# A minibinder against N-alpha-acetyltransferase 40

A phenylalanine on a strand near the target's N terminus was the landmark of this site, with its backbone available for strand pairing and its ring facing a binder helix. The target was N-alpha-acetyltransferase 40 from Entomobryomorpha, possibly just one domain of it, and the binder was a 93-residue miniprotein.

Target sequence: MSKLIFKCEKKTLQEKTNEDPGVGKAVKNAHLLENPLETLESLAIGSELKNGKKCEVKHFKAQQLSASQEKWLMDLMTRNMKHMYKKALDGWRPKKKWKEMTEKTSRYLIATVDGKPVAFSHFRFDMDYGREVLYCYEIQVESATRSIGLGKLIMEILEKMASQANLPLVVLTVFKFNLPSLGFFKNLGYDVDETSPGDDEFKDYVIMSKSVC

Starting binder: RRLFDDMNQTAELDGKPFDRRTGTFAGLSAARALKLIDRTIDAVERALAETDDTEFEVVLTLVAKGRRFRAVATYRSNPDDGSILLEIELTPA

The predicted pose of the binder on its target:
């Protein structure tokens, strides 16, 4: 009979051994990057939207966000997603969401058009069930600038960023009832991830992923 | 964020080291098996929020790929020296 044993231990005498054996080398190296867009700036600067306007995408660590950027991020998150979270099993929990968005390892792409922020992504370089991934926590676009290619541009940048950091997978979570987002990611080549909840788990979300090697 | 994320973690399959990237367990990929472990850890954290006990057990039945698995988590802490041990045993049900 097959048996898998998993142990977590903390011993006071061995506290000084602080090496994190669960974090892969690519993720460790990715965490050292100050600006992962440096080698991709031509993609971020040269992007032209369907309406002919030029889009600029910049990277920020969560700690580098200004107060006005923080307000805009949470305001856009609220405007776009509160109604969906209120339909979700876990509900809308703004303090928990903001804590998640400001974690030490949280990173942002912010897209601007004519100097105005119009979209963002919250992402992390992380371990996901033993896999080294770029995890896209959020992608949010102002309603006035939808359908002009911003979402696709941001996802392309995330995918190239992951590939360049030797992270072979981009992972994200979508509500099952959010049909527009499901279609959007499907069209970008995302499929249901093997760790996505099964039907017998009665979850209202799916985990999707794309290989970017 | 997670209580156990900063602790020393090991995994063994039938007494041998389990490769957390490429291993398999009872027909599950390593990622699927670790997902079951993570769900068990979530249950332990919920139990910790509800008790002051320094030792307790959590037993779950979990499903993956249409199959049932039994998870038995044993939690032990010692307030005198700050040591903590969580052991999770996962078996086909």
């Amino acid at each position: 009979m097959s048996k898998l044993i998993f142990k977590c231990e903390k011993k006071t005498l061995q506290e000084k051994t602080n090496e994190d054996p669960g974090v892969g080398k690519a993720v460790k190296n990715a965490h050292l990057l100050e600006n992962p867009l440096e080698t991709l700036e031509s993609l971020a600067i040269g992007s032209e939207l369907k309406n002919g306007k030029k889009c600029e995408v910049k990277h920020f660590k969560a700690q580098q966000l200004s107060a006005s950027q923080e307000k805009w991020l949470m305001d856009l998150m609220t405007r776009n997603m509160k109604h969906m979270y209120k339909k979700a099993l876990d509900g809308w929990r703004p303090k928990k969401k903001w804590k998640e968005m400001t974690e030490k390892t949280s990173r942002y792409l912010i897209a601007t058009v004519d100097g105005k922020p119009v979209a963002f992504s919250h992402f992390r370089f992380d371990m996901d069930y033993g896999r080294e991934v770029l995890y896209c926590y959020e992608i949010q676009v102002e309603s006035a600038t939808r359908s002009i290619g911003l979402g696709k541009l941001i996802m392309e940048i995330l995918e190239k960023m992951a590939s360049q950091a030797n992270l072979p997978l981009v992972v994200l979570t979508v509500f099952k009832f959010n049909l527009p987002s499901l279609g959007f990611f499907k069209n970008l080549g995302y499929d249901v991830d093997e760790t996505s909840p099964g039907d017998d788990e009665f979850k209202d979300y799916v985990i999707m992923s794309k290989s970017v090697c | 964020r997670r209580l156990f994320d900063d602790m020393n973690q090991t995994a063994e399959l039938d007494g041998k080291p389990f490769d957390r990237r490429t291993g398999t367990f009872a027909g599950l990929s390593a990622a699927r098996a670790l997902k079951l472990i993570d769900r068990t850890i979530d249950a332990v954290e919920r139990a910790l929020a509800e008790t002051d006990d320094t030792e307790f057990e959590v037993v779950l039945t979990l499903v993956a790929k249409g199959r049932r698995f039994r998870a038995v988590a044993t939690y032990r802490s010692n307030p005198d020296d700050g040591s903590i041990l969580l052991e999770i045993e996962l078996t086909p049900a």

The binder's first and fourth strands paired with the target's Lys3 to Lys10 segment, which included that phenylalanine, Phe6. Its first helix reached the target's Tyr129, Arg131, Glu194 and Glu201. All structures and binding effects here are computed estimates that only experiments could confirm. Each variant was made from, and compared with, the best design so far.

## Ile41Val

Ile41, in the binder's first helix, only grazed the target's Phe6. With valine there, computed binding held steady. The shorter side chain made no lasting target contact, suggesting that the original touch contributed little. Isoleucine stayed.

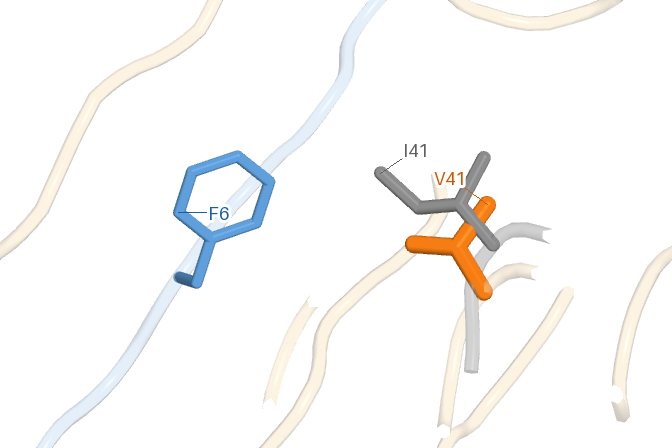
Ile41Val near the target's Phe6, with the old side chain gray, the new one orange and target residues blue. Only one of the repeated predictions is pictured each time, with dashes for its possible hydrogen bonds; the text goes by what most predictions agree on, which may be fewer bonds.

## Asp38Gly

The binder's Asp38 lay against the target's Tyr129. Changing it to glycine sent computed binding down, and the mutation was dropped. No reliable pose emerged, but glycine offers no side chain to the ring and tends to destabilize helices, so either effect could have mattered.

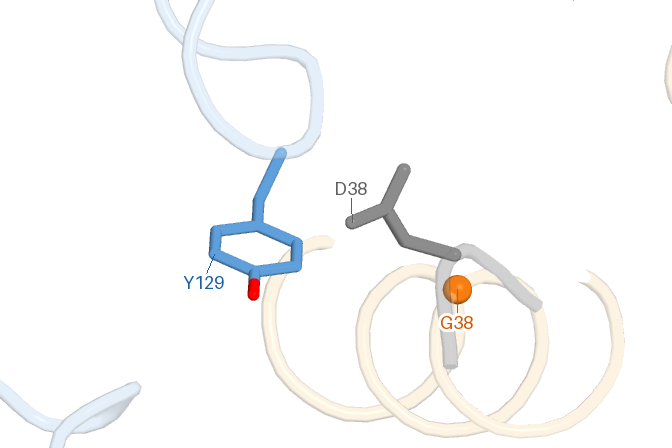
Asp38Gly beside the target's Tyr129.

## Ala31Leu

Ala31 of the same helix rested on the target's Arg131. Computed binding went down with leucine, so alanine remained. The variant's placement was uncertain; one possibility is that leucine was too bulky for a spot where a methyl group already reached the target.

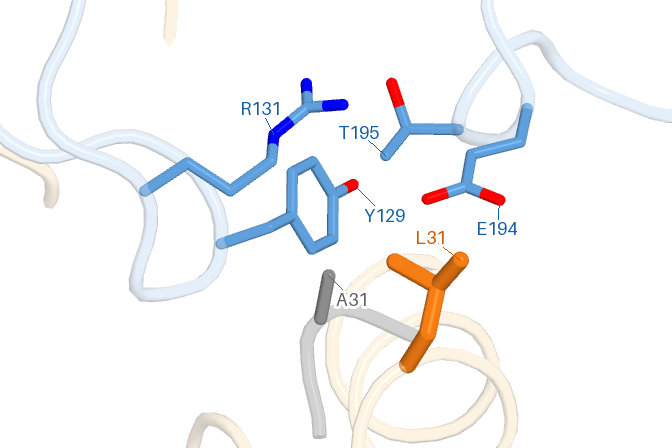
Ala31Leu with the target's Tyr129, Arg131, Glu194 and Thr195.

## Arg39Met

The binder's Arg39 touched the target's Glu201 and formed a salt bridge with it. Methionine brought computed binding down and was rejected. Without a dependable pose the cause remained open, though losing the positive charge opposite a carboxylate was a plausible one.

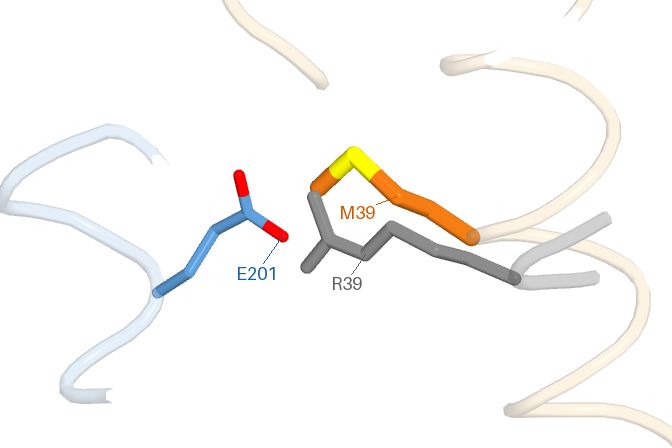
Arg39Met opposite the target's Glu201.

## Arg20Trp/Leu34Tyr

Arg20, in a binder loop, brushed the target's Phe6, Tyr129 and Gly130, while Leu34 in the helix contacted Tyr129. With tryptophan and tyrosine in their places, computed binding went up, making this the best design so far.

Trp20 lay against the target's Phe6, Gly22 and Gly130, and Tyr34 reached both Phe6 and Tyr129. The binder's Leu85 also picked up the target's Lys7. Broader aromatic packing probably helped, but this variant alone could not apportion the credit.

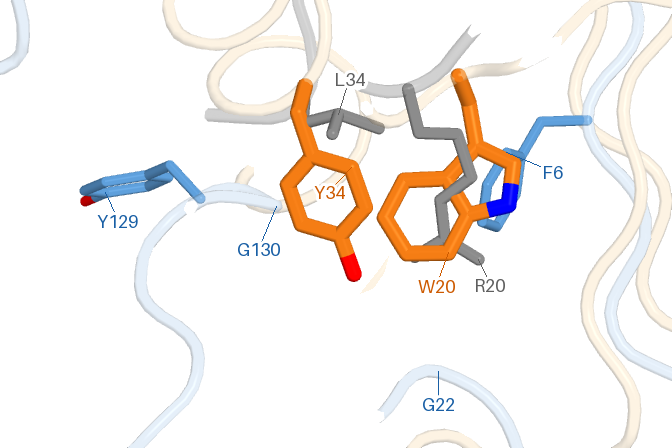
Arg20Trp/Leu34Tyr among the target's Phe6, Gly22, Tyr129 and Gly130.

## Trp20Arg

This mutation restored arginine in place of the tryptophan that had covered the target's Phe6, Gly22 and Gly130. Computed binding went up, and the change was carried forward.

Arg20 now met the target's Met127 and Gly130 and hydrogen-bonded to the Gly130 backbone, which may have suited this loop better than the indole did. Contacts along the binder's fourth strand also shifted. The design now differed from the start only by Leu34Tyr, isolating that mutation as a gain, probably because its ring spanned both target aromatics.

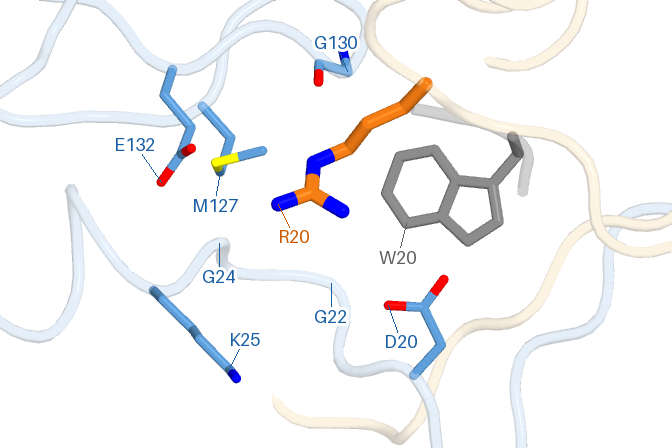
Trp20Arg with nearby target residues including Gly22, Met127, Gly130 and Glu132.

## Lys35Val

In the best design so far, Lys35 lay along the target's Tyr129 and Thr195, hydrogen-bonded to the backbone of Thr195 and Ser196, and paired with Glu201. Valine drove computed binding down and was not kept.

Val35 still touched Tyr129 and Thr195 but lost the polar interactions, and the binder's Arg32 lost its packing and salt bridge with the target's Glu194. Lysine's reach and charged tip probably mattered, although valine is also a poorer helix former.

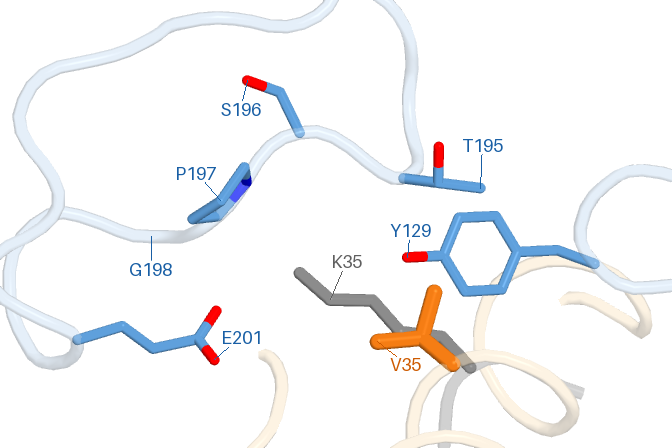
Lys35Val facing the target's Tyr129, Thr195, Ser196 and Glu201.

## Phe18Val/Arg20Tyr

The binder's Phe18 sat on the target's Leu4, and Arg20 engaged Met127 and Gly130. Substituting valine and tyrosine left computed binding about level, so neither was adopted.

Val18 hardly reached Leu4, and Tyr20 turned to the target's Phe6. The binder's Leu13 lost Leu4 and its Tyr34 lost Phe6, while its Glu87 gained a salt bridge to the target's Lys7. Gains and losses may have cancelled; an aromatic at position 20 was evidently tolerable in this combination.

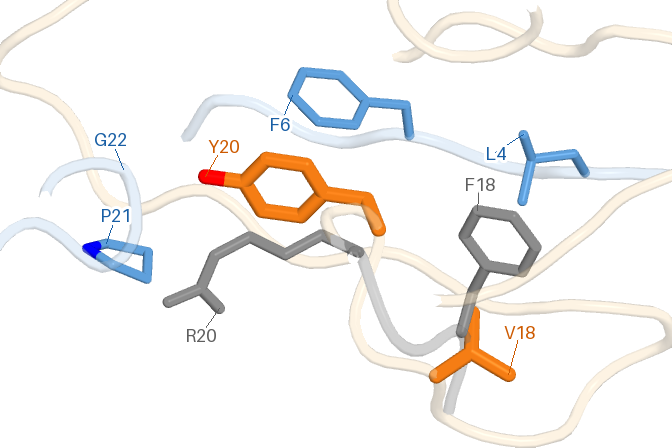
Phe18Val/Arg20Tyr near the target's Leu4, Phe6, Pro21 and Gly22, with the old binder laid onto the new pose.

## Arg32Met

The binder's Arg32 held the target's Glu194 through packing, a salt bridge and a hydrogen bond to its backbone. With methionine, computed binding went up, and this became the best design so far.

Met32 gave up the polar bonds and settled against both Glu194 and Thr195. An exposed salt bridge often earns little because its charges must shed water, so a flexible nonpolar chain may have been the better fit. The same substitution had fared differently at position 39, a reminder to judge each charge pair separately.

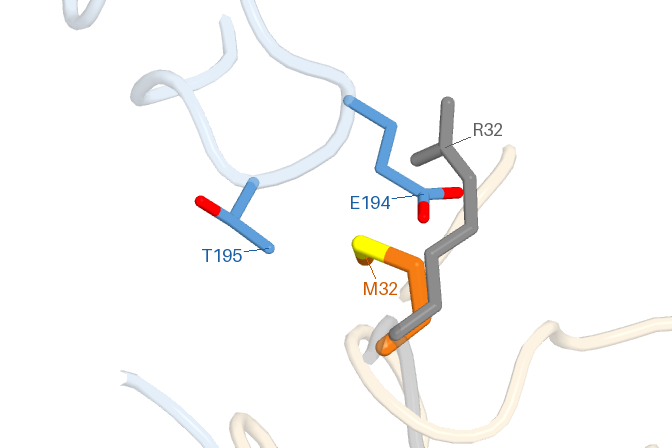
Arg32Met against the target's Glu194 and Thr195.

## Ile41Met

Methionine replaced the binder's Ile41, still at the fringe of the target's Phe6. Computed binding showed no clear change. Met41 did reach the ring, while the binder's Arg20 lost a hydrogen bond it had been making to the target's Gly22 backbone. As with valine, side-chain length here seemed to matter little, and isoleucine was retained.

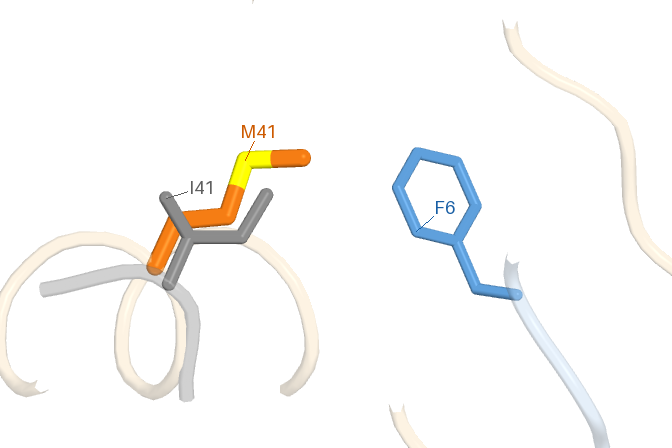
Ile41Met beside the target's Phe6.

## Phe25His/Ser29Glu

Phe25, in a binder loop, covered the target's Ser2, Lys3 and Leu4, and Ser29 hydrogen-bonded to Glu194. Computed binding went down sharply with histidine and glutamate, and the pair was discarded.

The complex could not be placed with confidence. Histidine may have weakened the nonpolar cover over Leu4, and glutamate may have repelled Glu194, but their effects could not be separated.

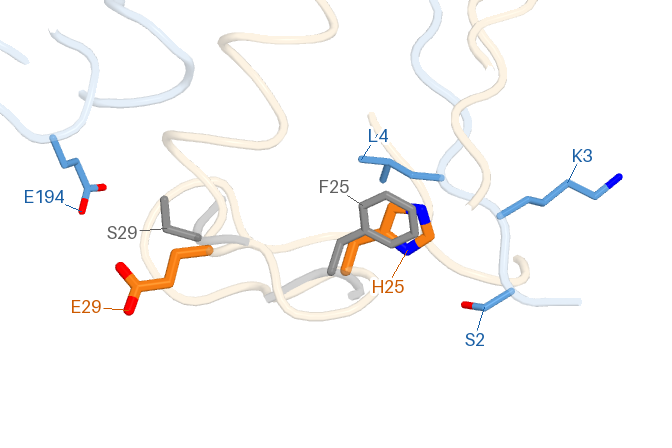
Phe25His/Ser29Glu with the target's Ser2, Lys3, Leu4 and Glu194.

## Ala33Leu

Ala33 in the binder's helix only skimmed the target's Leu4. Leucine moved computed binding neither up nor down appreciably, so alanine stayed. Leu33 made fuller contact with Leu4, and the binder's Asp14 and Lys65 gained target contacts while Arg20 lost its bond to Gly22. These changes did not explain the flat result.

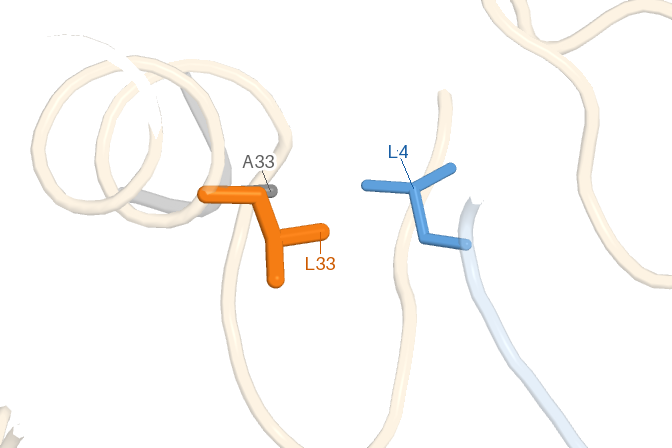
Ala33Leu next to the target's Leu4.

## Ile37Val/Ser83Ala

The binder's Ile37 leaned on the target's Phe6, and Ser83 lay at the margin of Lys10 and Thr12. Trimming them to valine and alanine left computed binding essentially unchanged, and the pair was set aside. Val37 still met Phe6 and Ala83 remained peripheral, probably preserving what mattered. The binder's Arg20 switched its hydrogen bond from the target's Gly22 to Gly130.

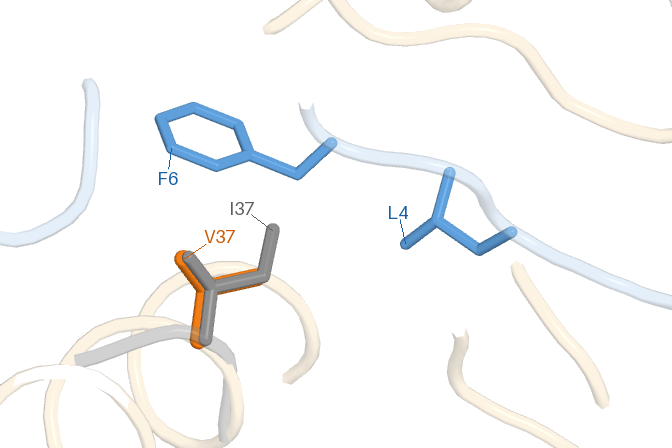
Ile37Val near the target's Leu4 and Phe6.

## Asn8Thr

Asn8, in the binder's first strand, paired backbone to backbone with the target's Glu9. Computed binding stayed about the same with threonine, which was not carried forward. Thr8 kept the pairing and added contact with the target's Pro21, while the binder's Arg20 lost its Gly22 bond. A main-chain interaction would be expected to survive such a swap.

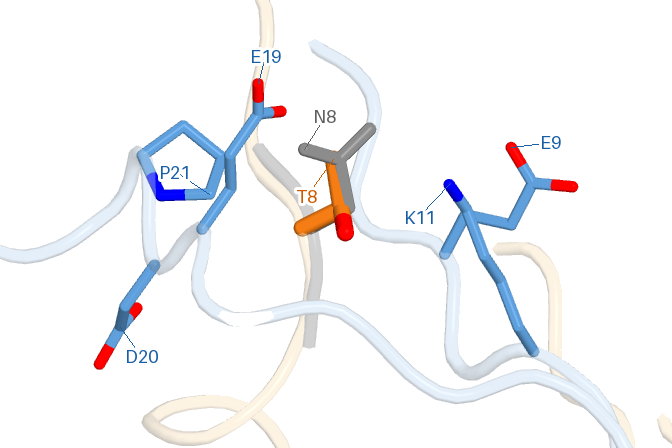
Asn8Thr with the target's Glu9, Lys11, Glu19, Asp20 and Pro21.

## Leu86Ile/Ile88Lys

In the binder's fourth strand, Leu86 paired with the backbone of the target's Cys8, and Ile88 paired with Phe6 and lay against its ring. Isoleucine and lysine sent computed binding far down, and the variant was rejected.

The pose shifted and both positions lost their backbone pairing. Ile86 now touched Phe6, Lys88 found no stable target partner, and the binder's Phe4, Gln9 and Glu87 lost contacts. A charge in this nonpolar cluster was a likely cause, though neither mutation was tested alone.

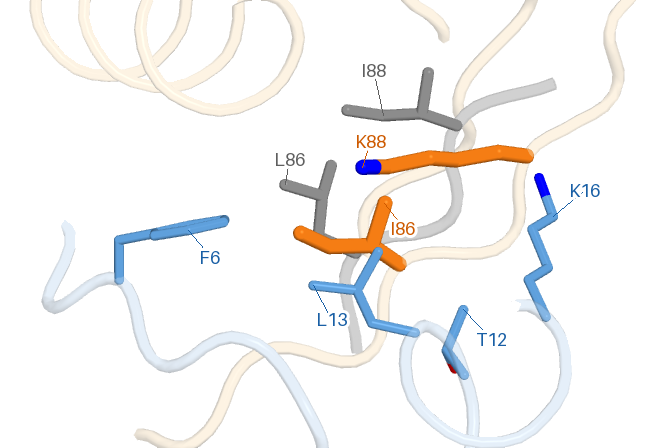
Leu86Ile/Ile88Lys with the target's Phe6, Thr12, Leu13 and Lys16, the old binder laid onto the new pose.

## Ala30Gly

Ala30, near the start of the binder's helix, made glancing contact with the target's Tyr129. Computed binding went down with glycine, so alanine was kept. Gly30 retained that faint contact, and the binder's Arg20 gained a hydrogen bond to the target's Gly130 backbone. The contacts offered no explanation for the drop; a less stable helix might.

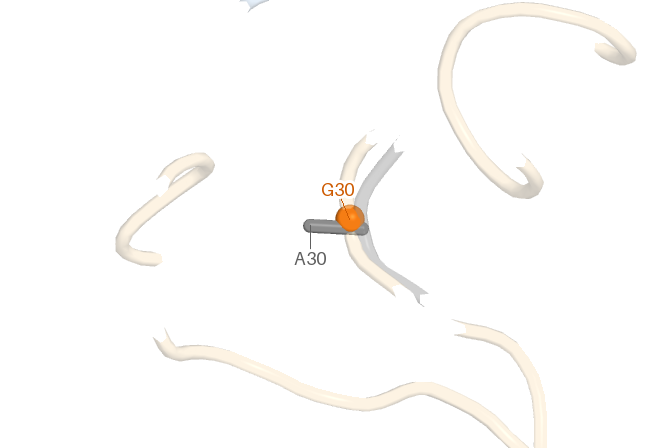
Ala30Gly, with no target residue close enough to be drawn.

## The design with Arg32Met/Leu34Tyr

The best design overall carried Arg32Met/Leu34Tyr. Its computed binding was far above that of the start, and its interface was predicted with confidence.

Final binder: RRLFDDMNQTAELDGKPFDRRTGTFAGLSAAMAYKLIDRTIDAVERALAETDDTEFEVVLTLVAKGRRFRAVATYRSNPDDGSILLEIELTPA

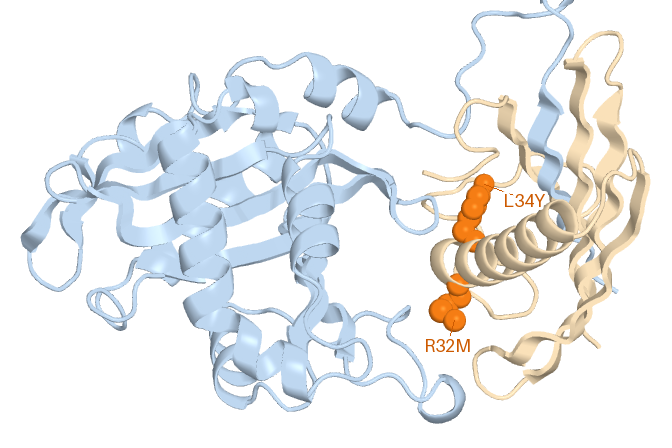
The final complex, with the target pale blue, the binder pale orange and side chains that differ from the start as orange spheres.

## What this target wants from a binder

The predictions favored strand pairing along the target's Lys3 to Lys10, with nonpolar cover for its Leu4 and Phe6 from binder residues such as Phe25, Ile37, Leu90 and Ile88. On the binder's helix, they favored tyrosine at 34 to span the target's Phe6 and Tyr129, methionine at 32 against Glu194 and Thr195, and long, positive side chains at 35 and 39 toward Glu201. Small alanines suited binder positions 30 and 31, and Asp38 was worth keeping against Tyr129. Arginine was preferred to tryptophan at 20, while positions 8, 33 and 41 tolerated the substitutions tried.

The predictions argued against glycine at 30 or 38, leucine at 31, and removing the charge at 35 or 39. The steepest computed losses came from Phe25His/Ser29Glu and Leu86Ile/Ile88Lys, which suggests keeping polar groups out of the Leu4 and Phe6 patch and acidic ones away from the target's Glu194.